# Substitutions in a nanobody directed at TsaB

The target was the gammaproteobacterial tRNA threonylcarbamoyladenosine biosynthesis protein TsaB.

Target sequence: MTTILALDTSTDYCSVAIWREGLLASRDEHLPRQHTRQLLPMVDEVLREASMSLKDVDAIAFGAGPGSFTGLRICLGFAQGLAYSVDVPLIPVSTLCAVALAASERFSESDVTVLQDARMNELYVGHYRGKTAAQISPVNQDRLLKPNDISVDASSWVVGDGLDLLSDELQEALKPRYLGSVAPSARYIAALALPLFESGATVPAHLAEPVYLRNEVSWQKRVKKSDAINP

Starting nanobody, numbered sequentially along the chain: EVQLVESGGGLVQAGESLRLSCAASGSISDVIWAGWYRQPPGKQREGVAAIFEDGTTFYAESVKGRFAISKANAKNTVYLQMNSLRPEDTAVYYCKVFTPEGDYWGQGTQVTVSS

Backbone model:
């Protein structure tokens, strides 16, 4: 039986879940600017509630983005540290896919477009179809787009906090299909990670990276240059 | 621009101890963890130990019980105490500091353990 520990700190929420044949325990806390202090205690609480130790974990899943640059790195840092102690792989999971799964589960809709405010008058956009973690898949890649470049299929339901960035005309057109905001909870990241683990879509902890859609080339150059300077 | 400088490496006999130090040239804010990687001859870099801001420590299975990581915040320094050294611990050891804003790496220090 596969045991997955999942983390997300891509939002102001700190989220932890443990999964083995279903959700065993989870915690979701609104902890702005407190993620670094509370994440490890929350992991301990979740493991204790599940009557498990970190040694029982087969993989650690994390919200890989897109999302807040700082939040994604906090999540990655903790996932990497935990994985070293038990020598397990990491499973990066799209935070937009997790939001889409959460929305699909809550509202019983199977075609979901996530519009998330990416700041600087841009949006993270994901389009997903499927009602379960095993079935959900992207219609296209997660993207960073300007409001004028947004289009939403007529069959798709809309979630996220980015609706207000769109033109007045598009906002009005989408309102009847808007479901509100939904957070990428670690329970959905864990559920999505299971089929990824079974298919071998894992990474060694030291090679894991978040998805940085904004200025992706710039961020990659910074990381690569740091590695090259310090052999 | 903050630099990490490792020291304390060298040649020792199996069973002996070494203590590595990693000193930052200036203050680094919002550290998530600081730690050590190593690159054995002809192998990929691998994680050794990490210490989080709250003092929580994590170790690779191959070094548990033999190595101890610690920090001295007043000196901006992280230490790796390496006891009961084995020839397979021979590697270049690198310090890393992980922050929300980016990574810092040291230049590396050689540790050689002879039989």
């Amino acid at each position: 039986m596969t045991t997955i520990l999942a983390l997300d700190t891509s939002t102001d929420y700190c989220s932890v879940a443990i999964w083995r044949e279903g959700l065993l325990a989870s915690r979701d806390e609104h902890l702005p600017r407190q993620h670094t202090r509370q994440l490890l205690p929350m992991v301990d609480e979740v493991l204790r509630e599940a009557s498990m130790s970190l040694k029982d974990v087969d993989a650690i899943a994390f919200g890989a983005g897109p999302g807040s640059f700082t939040g994604l790195r906090i999540c990655l840092g903790f996932a990497q540290g935990l994985a070293y102690s038990v020598d397990v792989p990491l499973i990066p999971v799209s935070t937009l896919c997790a939001v889409a799964l959460a929305a699909s589960e809550r509202f019983s809709e199977s075609d979901v477009t996530v519009l998330q405010d990416a700041r600087m008058n841009e949006l993270y956009v994901g389009h997903y179809r499927g009602k379960t973690a095993a079935q959900i898949s992207p219609v296209n890649q997660d993207r960073l787009l300007k409001p004028n470049d947004i289009s939403v299929d007529a069959s798709s339901w809309v979630v996220g906090d980015g609706l207000d960035l769109l033109s007045d005309e598009l906002q009005e057109a989408l309102k009847p299909r808007y479901l509100g905001s939904v957070a990428p909870s670690a329970r959905y990241i864990a559920a999505l990670a299971l089929p990824l683990f079974e298919s071998g879509a894992t990474v060694p902890a030291h090679l894991a990276e978040p998805v940085y859609l904004r200025n992706e080339v710039s961020w990659q150059k910074r990381v690569k240059k740091s590695d090259a300077i310090n052999p | 621009e903050v630099q990490l400088v490792e020291s304390g490496g060298g040649l020792v006999q199996a069973g002996e101890s070494l203590r590595l130090s990693c000193a930052a040239s200036g203050s680094i804010s919002d550290v998530i963890w600081a730690g050590w990687y190593r690159q054995p001859p002809g192998k990929q870099r691998e994680g050794v130990a990490a210490i989080f801001e709250d003092g929580t420590t994590f170790y690779a299975e191959s070094v548990k019980g033999r190595f101890a990581i610690s920090k001295a915040n007043a000196k901006n320094t992280v230490y790796l105490q390496m006891n009961s050294l084995r020839p397979e611990d021979t590697a270049v050891y690198y310090c890393k500091v992980f922050t929300p804003e980016g990574d810092y790496w040291g230049q590396g220090t050689q540790v050689t353990v002879s039989s």

All structures and binding effects described here were predicted by computation, not measured.

Round 1. In the starting nanobody, the first parent, phenylalanine 52 was changed to valine. Its ring, in CDR2, had rested against the target's Leu40, Phe78 and Gly81. The substitution reduced predicted affinity and was discarded. No reliable complex emerged, but valine was probably too short to span this nonpolar patch.

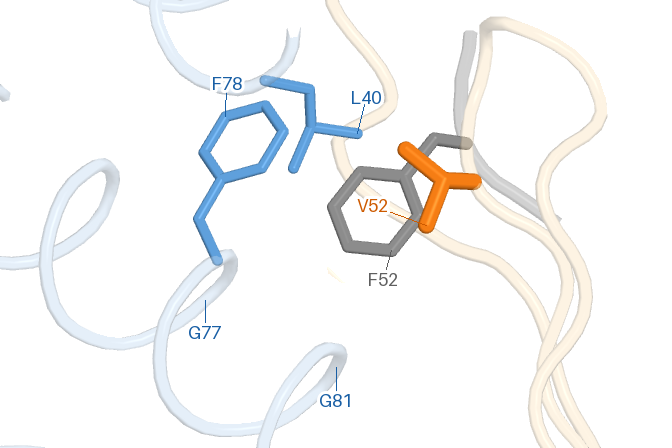
Phenylalanine 52 (old side chain, gray) to valine (new, orange), with target Leu40, Gly77, Phe78 and Gly81 (blue). These views use one predicted model apiece and draw its polar contacts as dashes; the discussion ignores those that don't recur across predictions.

Round 2. Two CDR3 substitutions came together, lysine 96 to aspartate and threonine 99 to isoleucine. Lys96 had grazed target Gln80, and the Thr99 backbone had hydrogen-bonded to target Arg73. The variant was predicted to bind far worse and was dropped. It could not be placed confidently, so contacts offered no explanation.

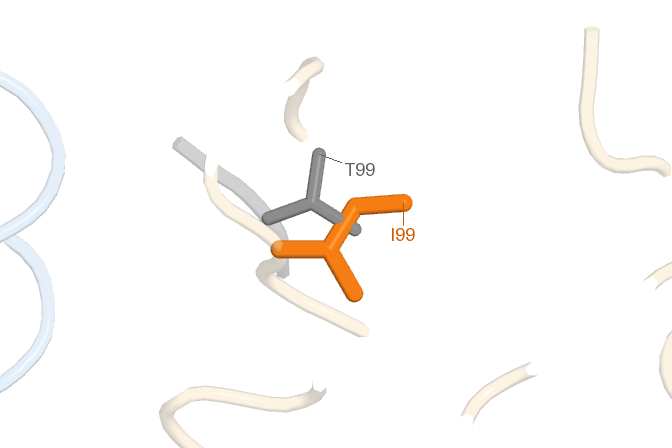
Threonine 99 to isoleucine, with no target residue near enough to draw.

Round 3. Phenylalanine 98 to methionine was paired with aspartate 103 to asparagine, both in CDR3. Phe98 had lain against target Arg73, Leu76 and Gly77, while Asp103 had formed a salt bridge with that arginine. The pair was predicted to make a much poorer binder, and the parent stayed. The bound arrangement was uncertain; losing the ring, the charge or both may have been responsible.

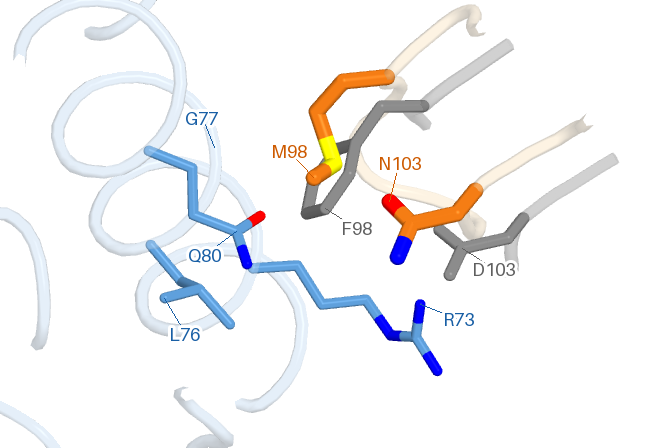
Phenylalanine 98 to methionine and aspartate 103 to asparagine, with target Arg73, Leu76, Gly77 and Gln80.

Round 4. Phenylalanine 52 to proline accompanied aspartate 103 to asparagine, replacing the ring on target Leu40, Phe78 and Gly81 and the charged partner of target Arg73. On evaluation, computed binding was far weaker, and both were rejected. No dependable complex was obtained. Besides removing those groups, the changes may have strained CDR2 through proline's rigid backbone.

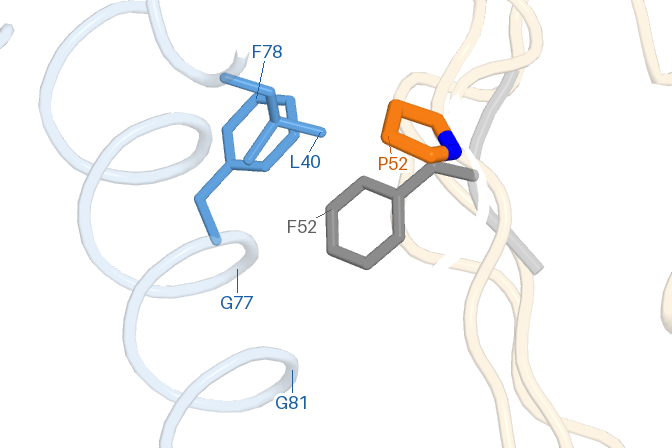
Phenylalanine 52 to proline, with target Leu40, Gly77, Phe78 and Gly81.

Round 5. Phenylalanine 58 to tyrosine altered a CDR2 residue touching target Leu40, Gly81, Leu82 and Ser85. The nanobody was expected to bind less tightly, so the parent remained. Its placement was uncertain, but the added hydroxyl may have been hard to accommodate in a largely nonpolar site.

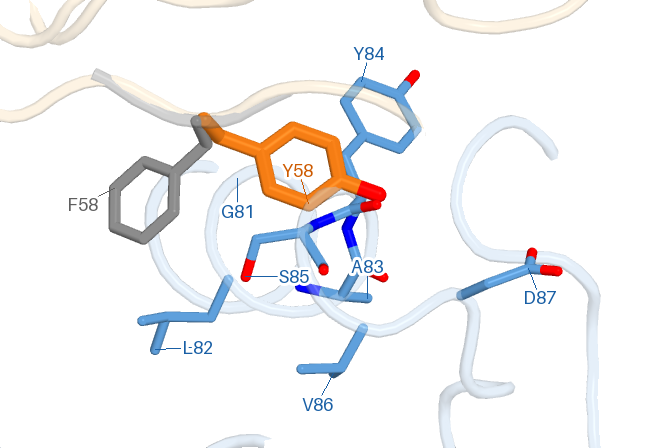
Phenylalanine 58 to tyrosine, overlaid on the parent's pose, with target residues Gly81 through Asp87.

Round 6. Aspartate 54 to glutamate in CDR2 was combined with glycine 102 to glutamate in CDR3. The original residues had only brushed target Leu40 and Arg73, respectively. Predicted affinity stayed about the same, and neither was kept. Glu54 remained marginal, while Glu102 made a backbone hydrogen bond to Arg73 without evident net benefit.

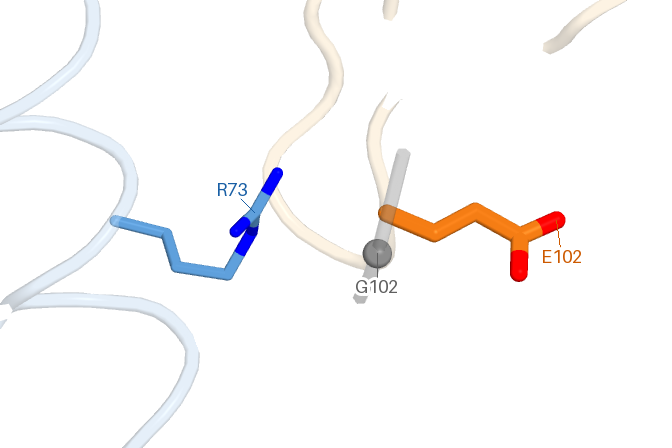
Glycine 102 to glutamate, with target Arg73.

Round 7. Phenylalanine 98 to asparagine replaced the ring lying on target Arg73, Leu76 and Gly77. The substitution reduced modelled affinity and was set aside. The new contacts could not be established, but a small polar amide probably could not replace the ring's broad packing surface.

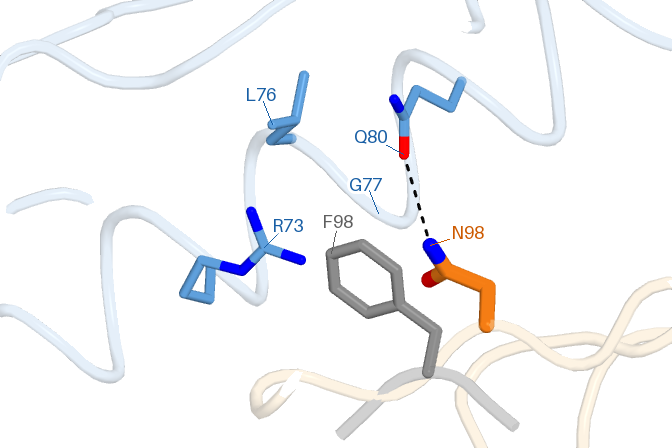
Phenylalanine 98 to asparagine, with target Arg73, Leu76, Gly77 and Gln80.

Round 8. Isoleucine 32 to valine in CDR1 came with glycine 102 to isoleucine. Ile32 had contacted target Ile74 and Phe78, and Gly102 had skimmed target Arg73. The variant was predicted to bind about equally well, leaving the parent in place. Val32 retained only Phe78, while Ile102 reached target Arg222, so a loss and a gain may have cancelled.

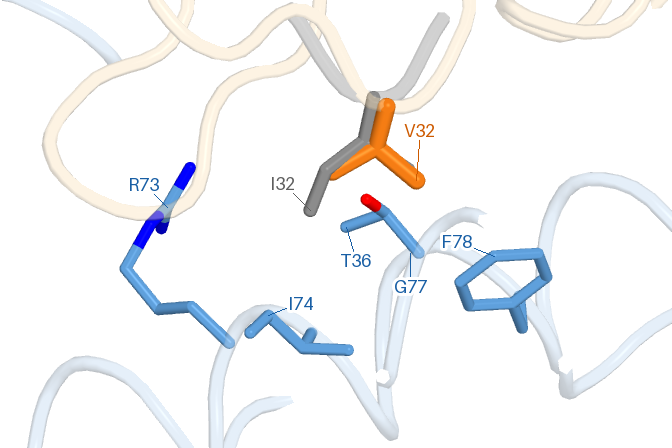
Isoleucine 32 to valine, with target Thr36, Arg73, Ile74, Gly77 and Phe78.

Round 9. Aspartate 30 to glycine in CDR1 was joined by glycine 102 to arginine. Asp30 had made no persistent contact, and Gly102 had lightly touched target Arg73. The pair was predicted to give a better binder, which became the parent. Contacts at both positions were unchanged and did not explain the gain. Elsewhere, binder Lys64 came near the similarly charged target Lys55.

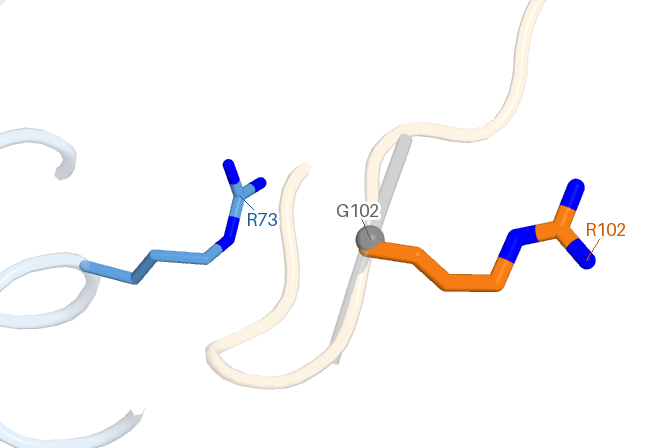
Glycine 102 to arginine, with target Arg73.

Round 10. Tryptophan 33 was changed to phenylalanine in CDR1. Trp33 had hydrogen-bonded to the backbone of target Gly77 and pressed against Gly77, Gly81 and Tyr84. The nanobody was expected to bind more tightly, and the substitution was carried forward. Phe33 lost the hydrogen bond but kept the packing and added target Gln80. The smaller ring probably sat better on the helix surface left open by the glycines.

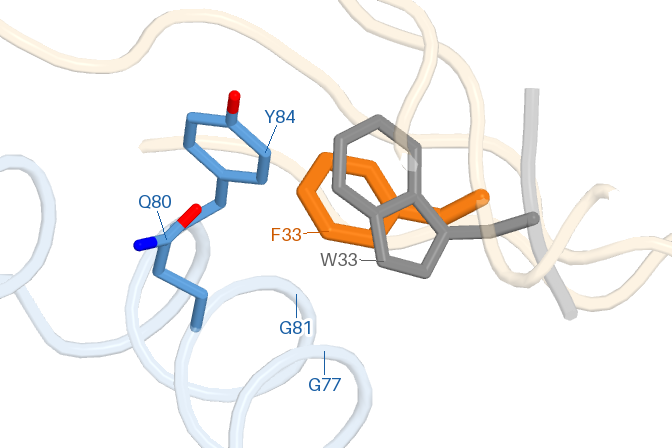
Tryptophan 33 to phenylalanine, with target Gly77, Gln80, Gly81 and Tyr84.

Round 11. Phenylalanine 33 to methionine was tried with phenylalanine 98 to tyrosine. Phe33 had covered target Gly77, Gln80, Gly81 and Tyr84, and Phe98 target Arg73, Leu76, Gly77 and Gln80. Predicted affinity fell sharply, and both phenylalanines were retained. Met33 scarcely reached the glycines, and Tyr98 hydrogen-bonded to the Arg73 backbone but lost Leu76 and Gln80. Binder Ile32 and Pro100 also lost contacts, although Phe52 gained target Gly77. Poorer overall packing was the likely cause, with neither substitution isolated.

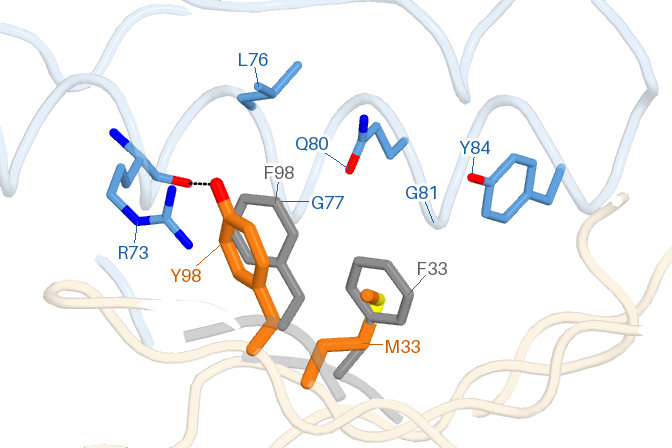
Phenylalanine 98 to tyrosine and phenylalanine 33 to methionine, with target Arg73, Leu76, Gly77, Gln80, Gly81 and Tyr84.

Round 12. Aspartate 103 to glutamate lengthened the side chain salt-bridged to target Arg73. When evaluated, the variant showed weaker computed binding than the parent and was dropped. Glu103 lost the bridge and lay near target Glu209, suggesting that reach mattered as well as charge.

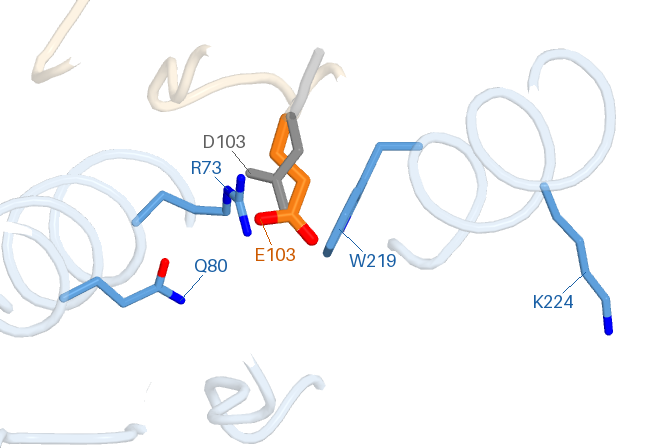
Aspartate 103 to glutamate, with target Arg73, Gln80, Trp219 and Lys224.

Round 13. Phenylalanine 58 to leucine replaced a ring that, in this parent, met target Leu54, Leu82 and Ser85. Tighter binding was predicted, and the variant became the parent. Leu58 touched the same residues, so contacts alone did not explain the gain; a compact aliphatic group may have fitted better than either aromatic ring.

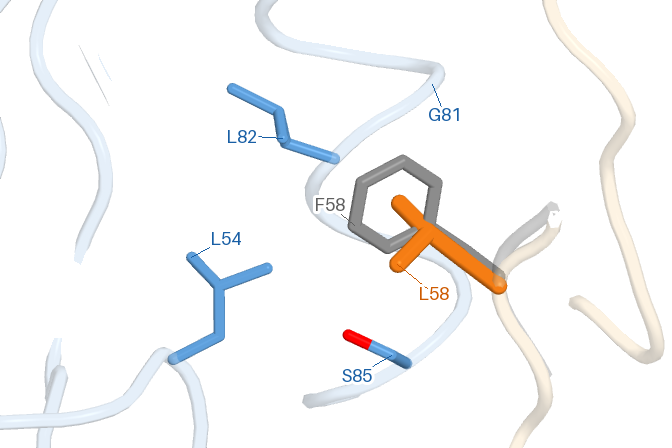
Phenylalanine 58 to leucine, with target Leu54, Gly81, Leu82 and Ser85.

Round 14. Tyrosine 59 to asparagine in CDR2 accompanied proline 100 to isoleucine in CDR3. Tyr59 had grazed target Tyr84 and Ser85; Pro100 had touched target Ile74 and made a backbone hydrogen bond to Arg73. Predicted affinity rose, and both were adopted. Asn59 stayed peripheral, while Ile100 exchanged proline's contacts for packing against target Thr70. Binder Leu58 lost target Leu54, and binder Arg102 approached the like-charged target Lys225. The new packing may have helped, but neither substitution was tested alone.

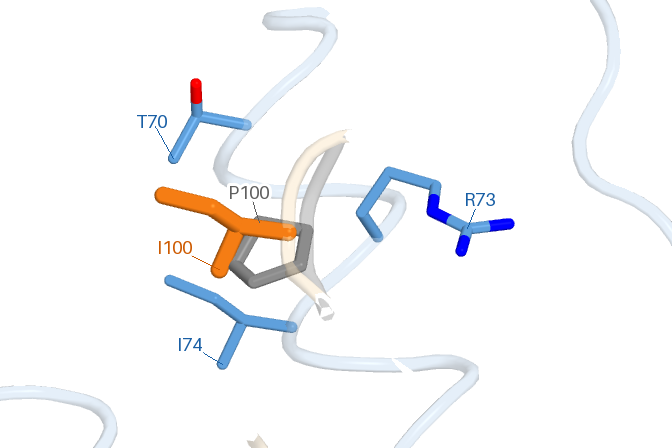
Proline 100 to isoleucine, with target Thr70, Arg73 and Ile74.

Round 15. Phenylalanine 98 to leucine replaced the ring contacting target Arg73, Leu76, Gly77 and Gln80. The substitution greatly reduced predicted affinity and was rejected. Leu98 retained only Gly77, and the lost packing apparently outweighed any relief from binder Arg102 leaving target Lys225.

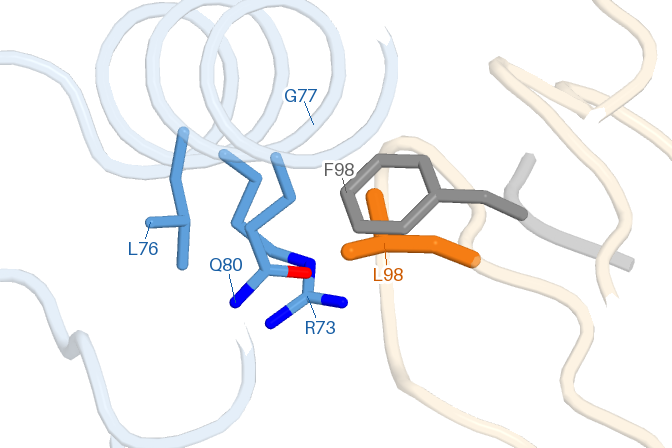
Phenylalanine 98 to leucine, with target Arg73, Leu76, Gly77 and Gln80.

The best design came from round 14 and was predicted to bind far better than the starting nanobody. It carried Gly30, Phe33, Leu58, Asn59, Ile100 and Arg102, and its interface was modelled with confidence.

Final sequence: EVQLVESGGGLVQAGESLRLSCAASGSISGVIFAGWYRQPPGKQREGVAAIFEDGTTLNAESVKGRFAISKANAKNTVYLQMNSLRPEDTAVYYCKVFTIERDYWGQGTQVTVSS

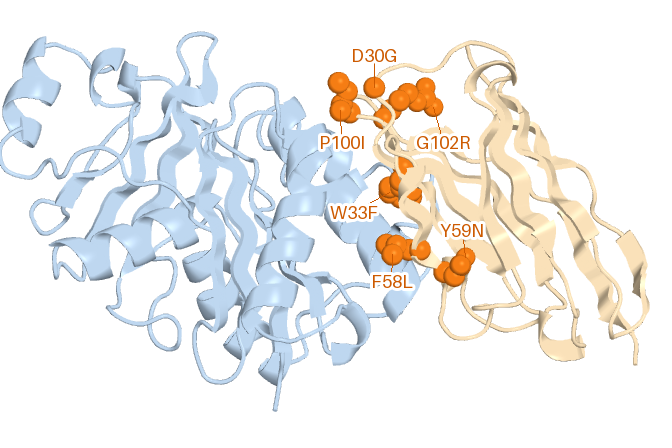
The final complex, with the target pale blue, the binder pale orange and the substituted side chains as orange spheres.

Overall, the predictions favored nonpolar coverage of the target's helical surface around Gly77 and Gly81. On the binder, this meant phenylalanine at 33, 52 and 98, flanked by aliphatic Ile32, Leu58 and Ile100, the last supported only together with Asn59. Polar contacts completed the interface: binder Asp103 and the backbones of Thr99 and Arg102 engaged target Arg73, and binder Lys96 hydrogen-bonded to target Gln80. The predictions disfavored smaller, nonaromatic residues at 52 and 98, tyrosine at 58 and the longer glutamate at 103. Methionine at 33, aspartate at 96, tyrosine at 98, isoleucine at 99 and asparagine at 103 fared poorly too, but were tried only in pairs.